The starting design is an 89-residue minibinder set against a DNA-entry nuclease from an Actinomycetes bacterium, possibly just one domain of that enzyme.

Target: MGLSKTRYPAVRRHWEAAIANGWPRVLTVHRAGAERRRSMLLAGMPTRPGMDRDEYPMAMARTSVKADVAYVDSGQNRGAGSVQGIKLRRYCSGQRFKIVWY

Starting binder: GKLLIRMRISASDVPKIRNSLPKDVEKLLGVPAKVRIEKEGERAVVDVELDLEELKRAYDPETLKNLGDVVADQVEGKGIPVEEDSRFI

Structure prediction before any mutation:
């Protein structure tokens, strides 16, 4: 799954750092329970103006509540999230993918 | 109604997308796309026009707000920097 490195540099910085710290590069889609996993993970973290609490792996691509969380520019995070949502919409739970930056 | 996504790219990159962009956007979004390109010196303005009612049927309001990002990402996936983009209804 491809994402622009020039449009989403803050997202790229977060995800590549998470991968370097041991989070998986190849992800598996797990849609059931994704909203709950995100809510449980973020419950103790305050919001910040202009920032979103970005998760890697994303909630629809992990079975665990746990993920790497960073504050990321909201415009970049939401733009990248919409691209991901559209590109992954035809993937079923159990299918694998990885992020490719271009 | 129509949704218009306007992008600016280098004029030299126009041949990379002229014949493919309408089909690539339609494949990605599931909605027919019309593309118009007008050169402005060393730049080109690329307009992607989509049927807003078809888009509303397929996508939630948050996704609709970000379709400029989604379409620009298609162009950048071909190695073409998008220098600015905007969305109009």

The binder's third helix lies along a target helix. Binder residues Leu28, Leu29, Tyr59, Thr63 and Val70 gather around the target's Ile86, while the binder's Asp69, Asp73, Glu76 and Asp85 face a polar patch that includes the target's Arg7, Lys87 and Tyr102.

All structures and outcomes here come from comparing computed interfaces, and none is measured. Each step swaps binder residues in the baseline, the best design so far.

## Step 1: position 69

The swap p.Asp69Tyr replaces a helix residue that forms a salt bridge with the target's Arg7, hydrogen-bonds to Tyr8 and touches Gly79. The model says it weakens the interface. No reliable pose emerges, perhaps because the ring is too bulky here and lacks the charge that suits Arg7.

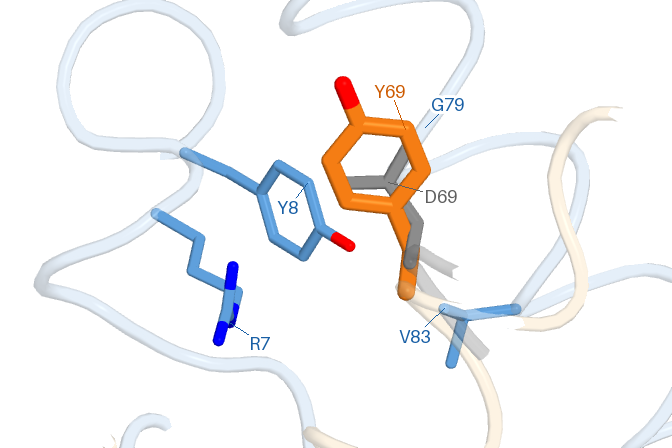
The swap p.Asp69Tyr near target Arg7, Tyr8 and Gly79, with the old side chain gray, the new one orange and target residues blue. These views use one predicted model apiece and draw its polar contacts as dashes; a bond that most other predictions lack is treated as absent in the text.

## Step 2: position 76

In a binder loop, Glu76 hydrogen-bonds to the target's Ser4 and Thr6 and rests against Arg7 and Tyr102. The prediction flags p.Glu76Lys as an affinity loss. The binder's placement becomes uncertain, plausibly because lysine brings positive charge close to Arg7.

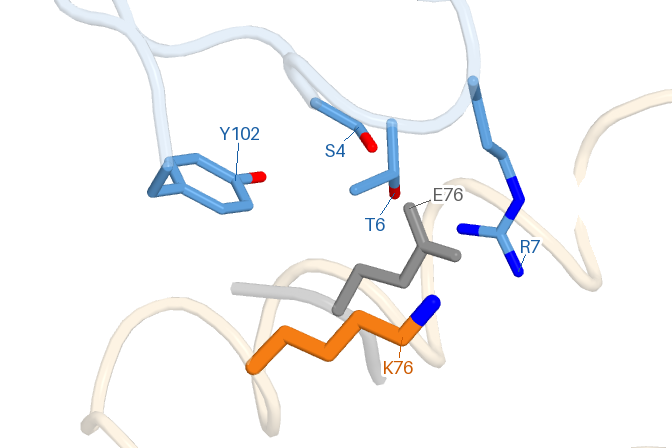
The swap p.Glu76Lys with target Ser4, Thr6, Arg7 and Tyr102.

## Step 3: positions 69 and 72

Here p.Asp69Thr changes the partner of the target's Arg7 and Tyr8, and p.Ala72Gln changes a residue that only grazes Arg7. The predicted call is reduced binding. There is no dependable pose. Losing the aspartate may matter again, but the swaps cannot be judged separately.

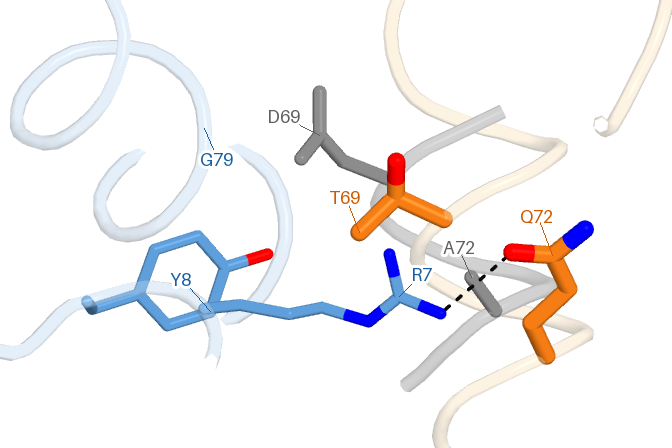
The swaps p.Asp69Thr and p.Ala72Gln with target Arg7, Tyr8 and Gly79.

## Step 4: position 66

The binder's Asn66, on the third helix, touches and hydrogen-bonds to the target's Ser82. The p.Asn66Trp variant is expected to bind more strongly, and becomes the baseline.

Trp66 spreads over target Gly75, Arg78, Gly79 and Ser82. Glycines leave a helix surface open, so a flat ring probably fits well there. The salt bridge to Arg7 passes from binder Asp69 to Glu76, while binder Thr63 leaves Ile86 and Val70 leaves Ser82.

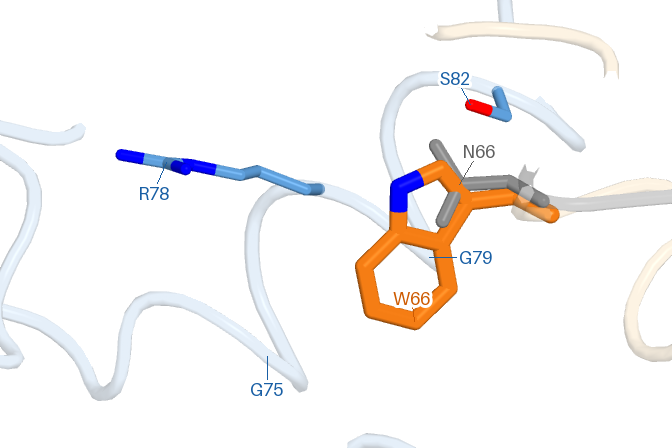
The swap p.Asn66Trp with target Gly75, Arg78, Gly79 and Ser82.

## Step 5: positions 66 and 85

This step pairs p.Trp66His, at the ring covering the target's glycines, with p.Asp85Ile, at a strand residue salt-bridged to target Arg7. Predicted recognition of the target is poorer. His66 keeps Arg78, Gly79 and Ser82 but misses Gly75, and Ile85 hardly reaches Arg7, although binder Asp69 regains its bridge. Either swap could be responsible.

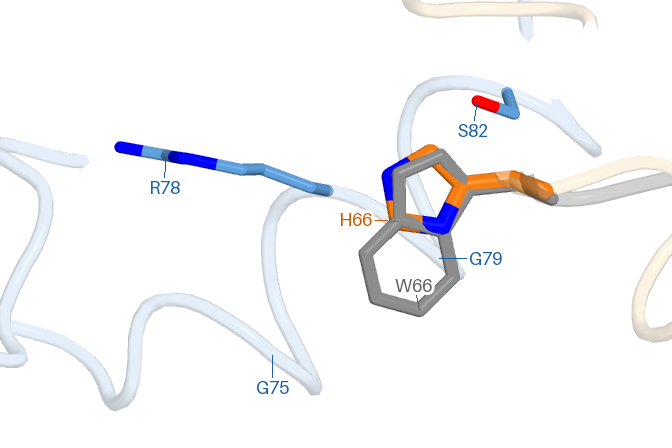
The swap p.Trp66His with target Gly75, Arg78, Gly79 and Ser82.

## Step 6: position 76

The swap p.Glu76Lys returns, now on a baseline where Glu76 is salt-bridged to the target's Arg7. The model says it greatly weakens the interface. Again no pose is trustworthy, consistent with an attraction turning into a repulsion.

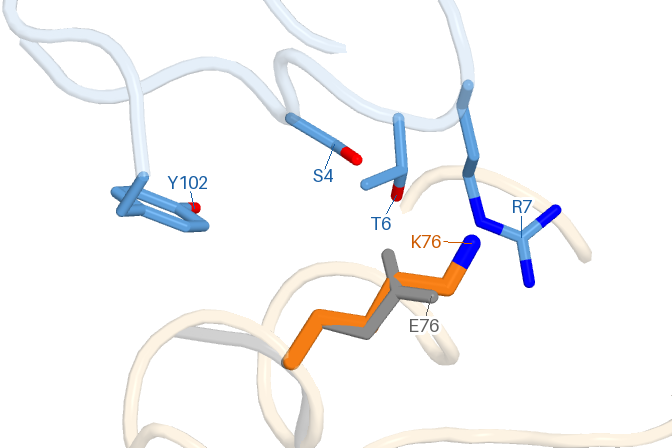
The p.Glu76Lys variant laid onto the earlier design's pose, with target Ser4, Arg7 and Tyr102.

## Step 7: position 73

The binder's Asp73 sits against target Val83, pairs with Lys87 and hydrogen-bonds to Tyr102. The prediction flags p.Asp73Glu as a large affinity loss. The binder finds no convincing placement. Since the charge is unchanged, the extra length is the likely problem.

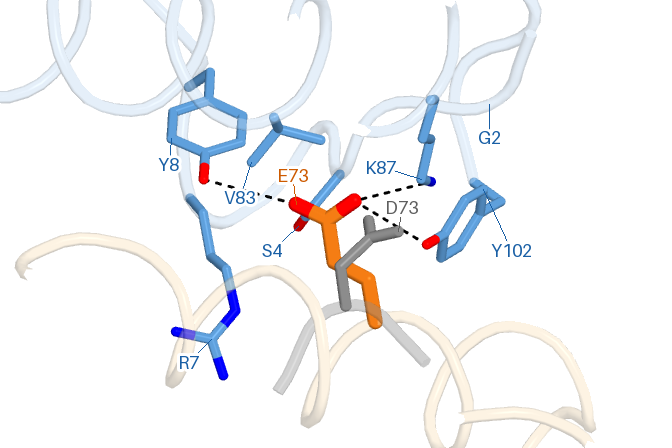
The swap p.Asp73Glu with target Val83, Lys87 and Tyr102.

## Step 8: positions 62 and 73

The swap p.Glu62Pro alters a helix residue that brushes target Arg78, and p.Asp73Leu alters the partner of Lys87 and Tyr102. The predicted call is sharply reduced binding. The pose is unresolved. Proline can disrupt a helix and leucine cannot form a salt bridge, so both are suspects.

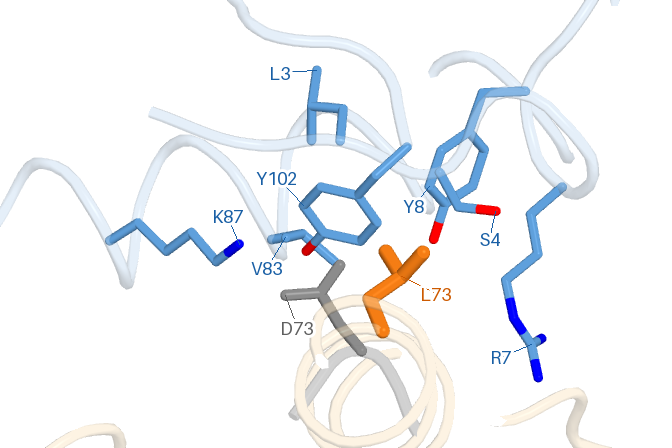
The swap p.Asp73Leu, with the variant laid onto the earlier design's pose, near target Val83, Lys87 and Tyr102.

## Step 9: positions 30 and 77

Two loop glycines change in p.Gly30Asp and p.Gly77Pro; they lie just within reach of target Arg89 and Tyr102, respectively. This variant is expected to bind far more strongly, and becomes the baseline.

Asp30 forms a salt bridge with target Arg90, and Pro77 rests against Tyr102. Elsewhere in the binder, the Lys27 backbone hydrogen-bonds to Arg90, Asp69 bridges to Arg7 again, and Asp73 nestles against Tyr102. Charge pairing and a stiffer loop may both help, but neither swap is tested alone.

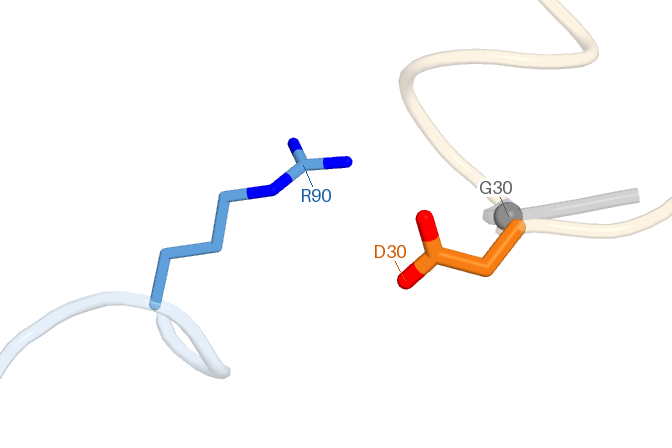
The swap p.Gly30Asp with target Arg90.

## Step 10: position 76

The swap p.Glu76Asp shortens the acid that bridges to target Arg7 and touches Tyr102. Predicted recognition is much poorer. No firm pose results, suggesting that this position needs glutamate's reach as well as its charge.

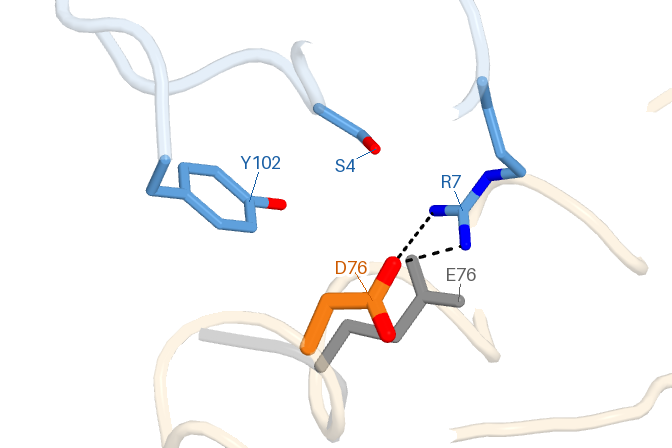
The swap p.Glu76Asp with target Ser4, Arg7 and Tyr102.

## Step 11: position 28

In the binder's first helix, Leu28 leans on target Ile86 and Lys87. The model says p.Leu28Asp severely weakens the interface. It cannot place the binder reliably, probably because burying a charge against isoleucine is costly, even with a lysine nearby.

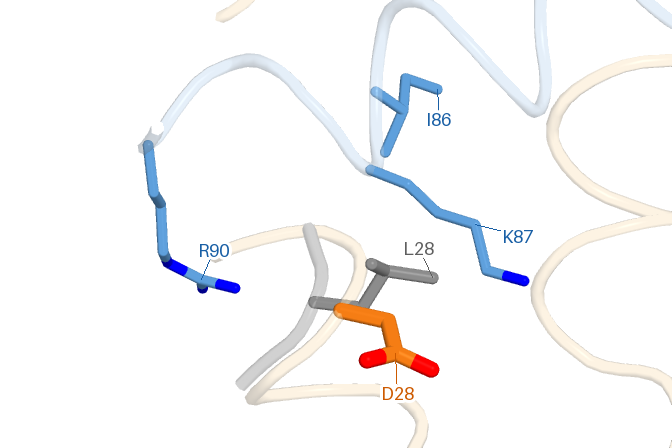
The p.Leu28Asp variant laid onto the earlier design's pose, with target Ile86, Lys87 and Arg90.

## Step 12: position 73

The swap p.Asp73Asn keeps the shape but removes the charge of the residue held among target Val83, Lys87 and Tyr102. The prediction flags a large affinity loss. Asn73 still touches Val83 and hydrogen-bonds to Lys87, Tyr102 and the Gly2 backbone. Those bonds apparently cannot replace the salt bridge.

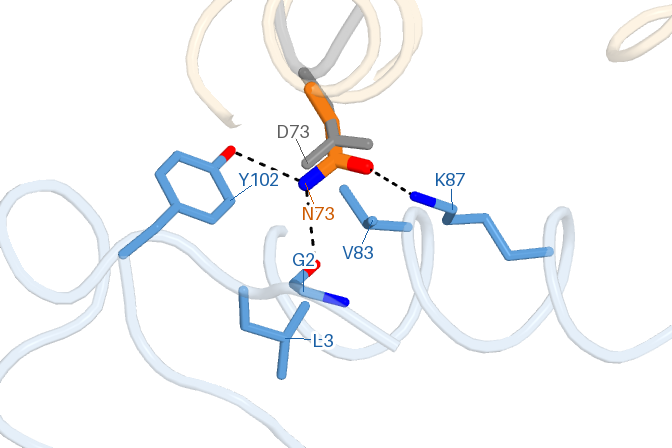
The swap p.Asp73Asn with target Gly2, Val83, Lys87 and Tyr102.

## Step 13: position 84

On a binder strand, p.Glu84Arg reverses a charge that only skims target Arg7. The predicted call is greatly reduced binding. Arg84 makes no lasting contact, while binder Asp69 settles against Arg7 and Asp73 bridges to it, leaving Val83. The reversal may disturb the surrounding charge network indirectly.

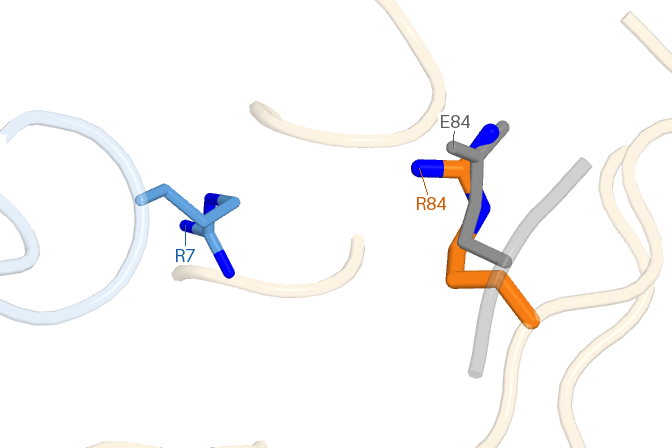
The swap p.Glu84Arg with target Arg7.

## Step 14: position 73

The swap p.Asp73Glu is tried on the newer baseline, where Asp73 still engages target Val83, Lys87 and Tyr102. Much weaker binding is expected. This time Glu73 has a pose, keeping the Lys87 bridge, touching Val83 and hydrogen-bonding to Tyr8 and Tyr102. These contacts do not explain the loss, though the longer chain may be strained.

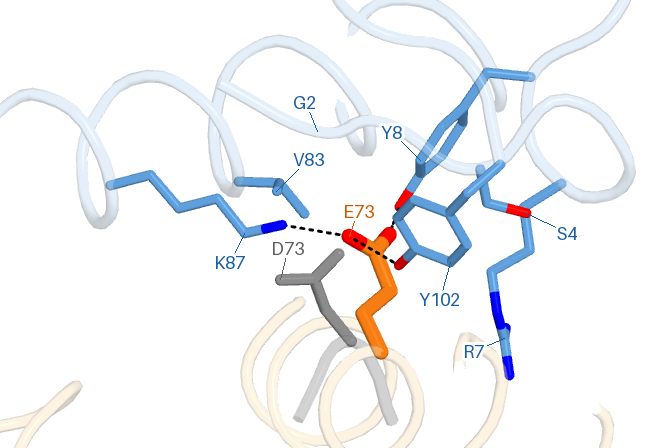
The swap p.Asp73Glu with target Tyr8, Val83, Lys87 and Tyr102.

## Step 15: position 29

The swap p.Leu29Gln puts a polar amide where the binder's first helix meets target Ile86. Predicted recognition is far poorer. The model settles on no clear pose, presumably because glutamine is a poor partner for this hydrophobic spot.

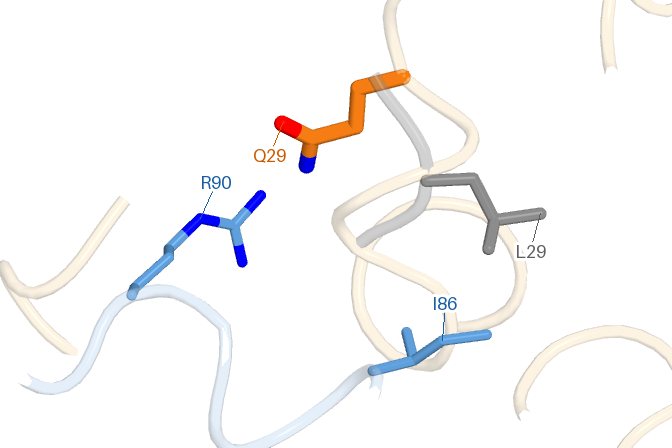
The p.Leu29Gln variant laid onto the earlier design's pose, with target Ile86 and Arg90.

## Step 16: position 66

The swap p.Trp66Tyr changes the ring lying across target Gly75, Arg78, Gly79 and Ser82. The model says it strengthens the interface, and the variant becomes the baseline.

Tyr66 touches only Arg78 and Gly79, and binder Asp69 loses its bridge to Arg7, so the contacts do not account for the gain. Tyrosine may simply fit the surface more comfortably.

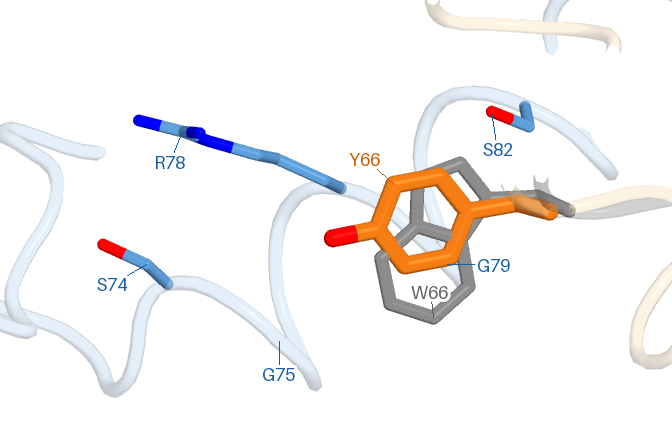
The swap p.Trp66Tyr with target Gly75, Arg78, Gly79 and Ser82.

## Step 17: position 77

The binder's Pro77 rests against target Tyr102. The prediction flags p.Pro77Tyr as a large affinity loss. Tyr77 touches the same residue, which leaves the drop unexplained, although proline's restraint on the loop may be what is missing.

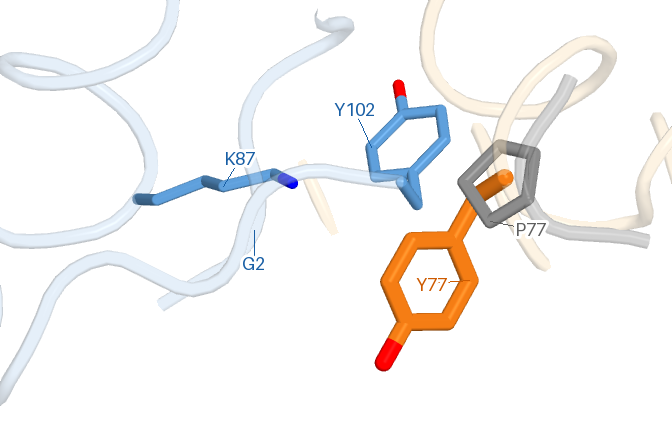
The swap p.Pro77Tyr with target Gly2, Lys87 and Tyr102.

## Step 18: position 29

The swap p.Leu29Glu places an acid where leucine contacts target Ile86. The predicted call is much reduced binding. The binder adopts a different pose, with Glu29 against target Ser82. As with glutamine, a polar side chain seems unable to support the hydrophobic cluster.

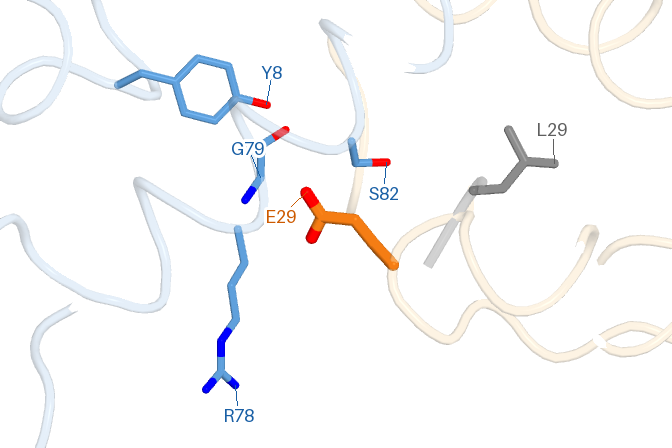
The swap p.Leu29Glu, with the old binder laid onto the new pose, near target Arg78, Gly79 and Ser82.

## What the target wants

The best design comes from step 16 and carries p.Gly30Asp, p.Asn66Tyr and p.Gly77Pro. It has a confidently modelled interface and is predicted to bind far better than the start.

Final binder: GKLLIRMRISASDVPKIRNSLPKDVEKLLDVPAKVRIEKEGERAVVDVELDLEELKRAYDPETLKYLGDVVADQVEPKGIPVEEDSRFI

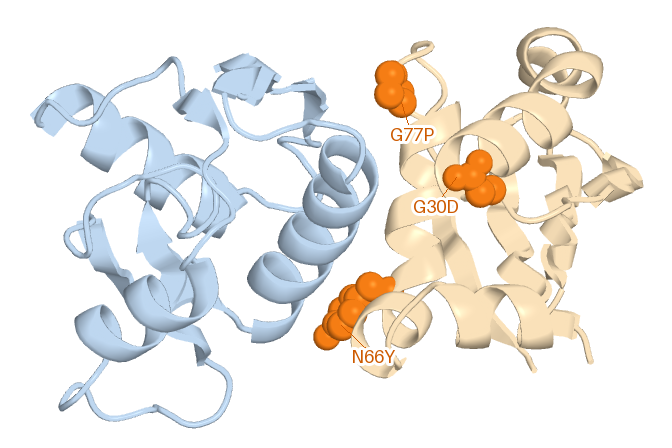
The final complex, with the target pale blue, the binder pale orange and side chains that differ from the start as orange spheres.

The predictions favor a hydrophobic cluster around the target's Ile86, formed by binder Leu28 and Leu29 with Tyr59, Thr63 and Val70. They also favor a large aromatic at binder position 66, preferably tyrosine, over target Arg78 and Gly79.

Around these, they favor acids facing the target's basic residues: Asp73 for Lys87, and Glu76, joined by Asp85, for Arg7. Aspartate is also preferred at 69, beside target Tyr8. Binder Asp30, facing Arg89 and Arg90, and Pro77, against Tyr102, are favored as a pair.

The predictions argue against polar side chains at binder positions 28 and 29, positive charge at 76 or 84, and tyrosine at 69 or 77. Even conservative swaps fare badly at 73 and 76, where both length and charge appear to matter.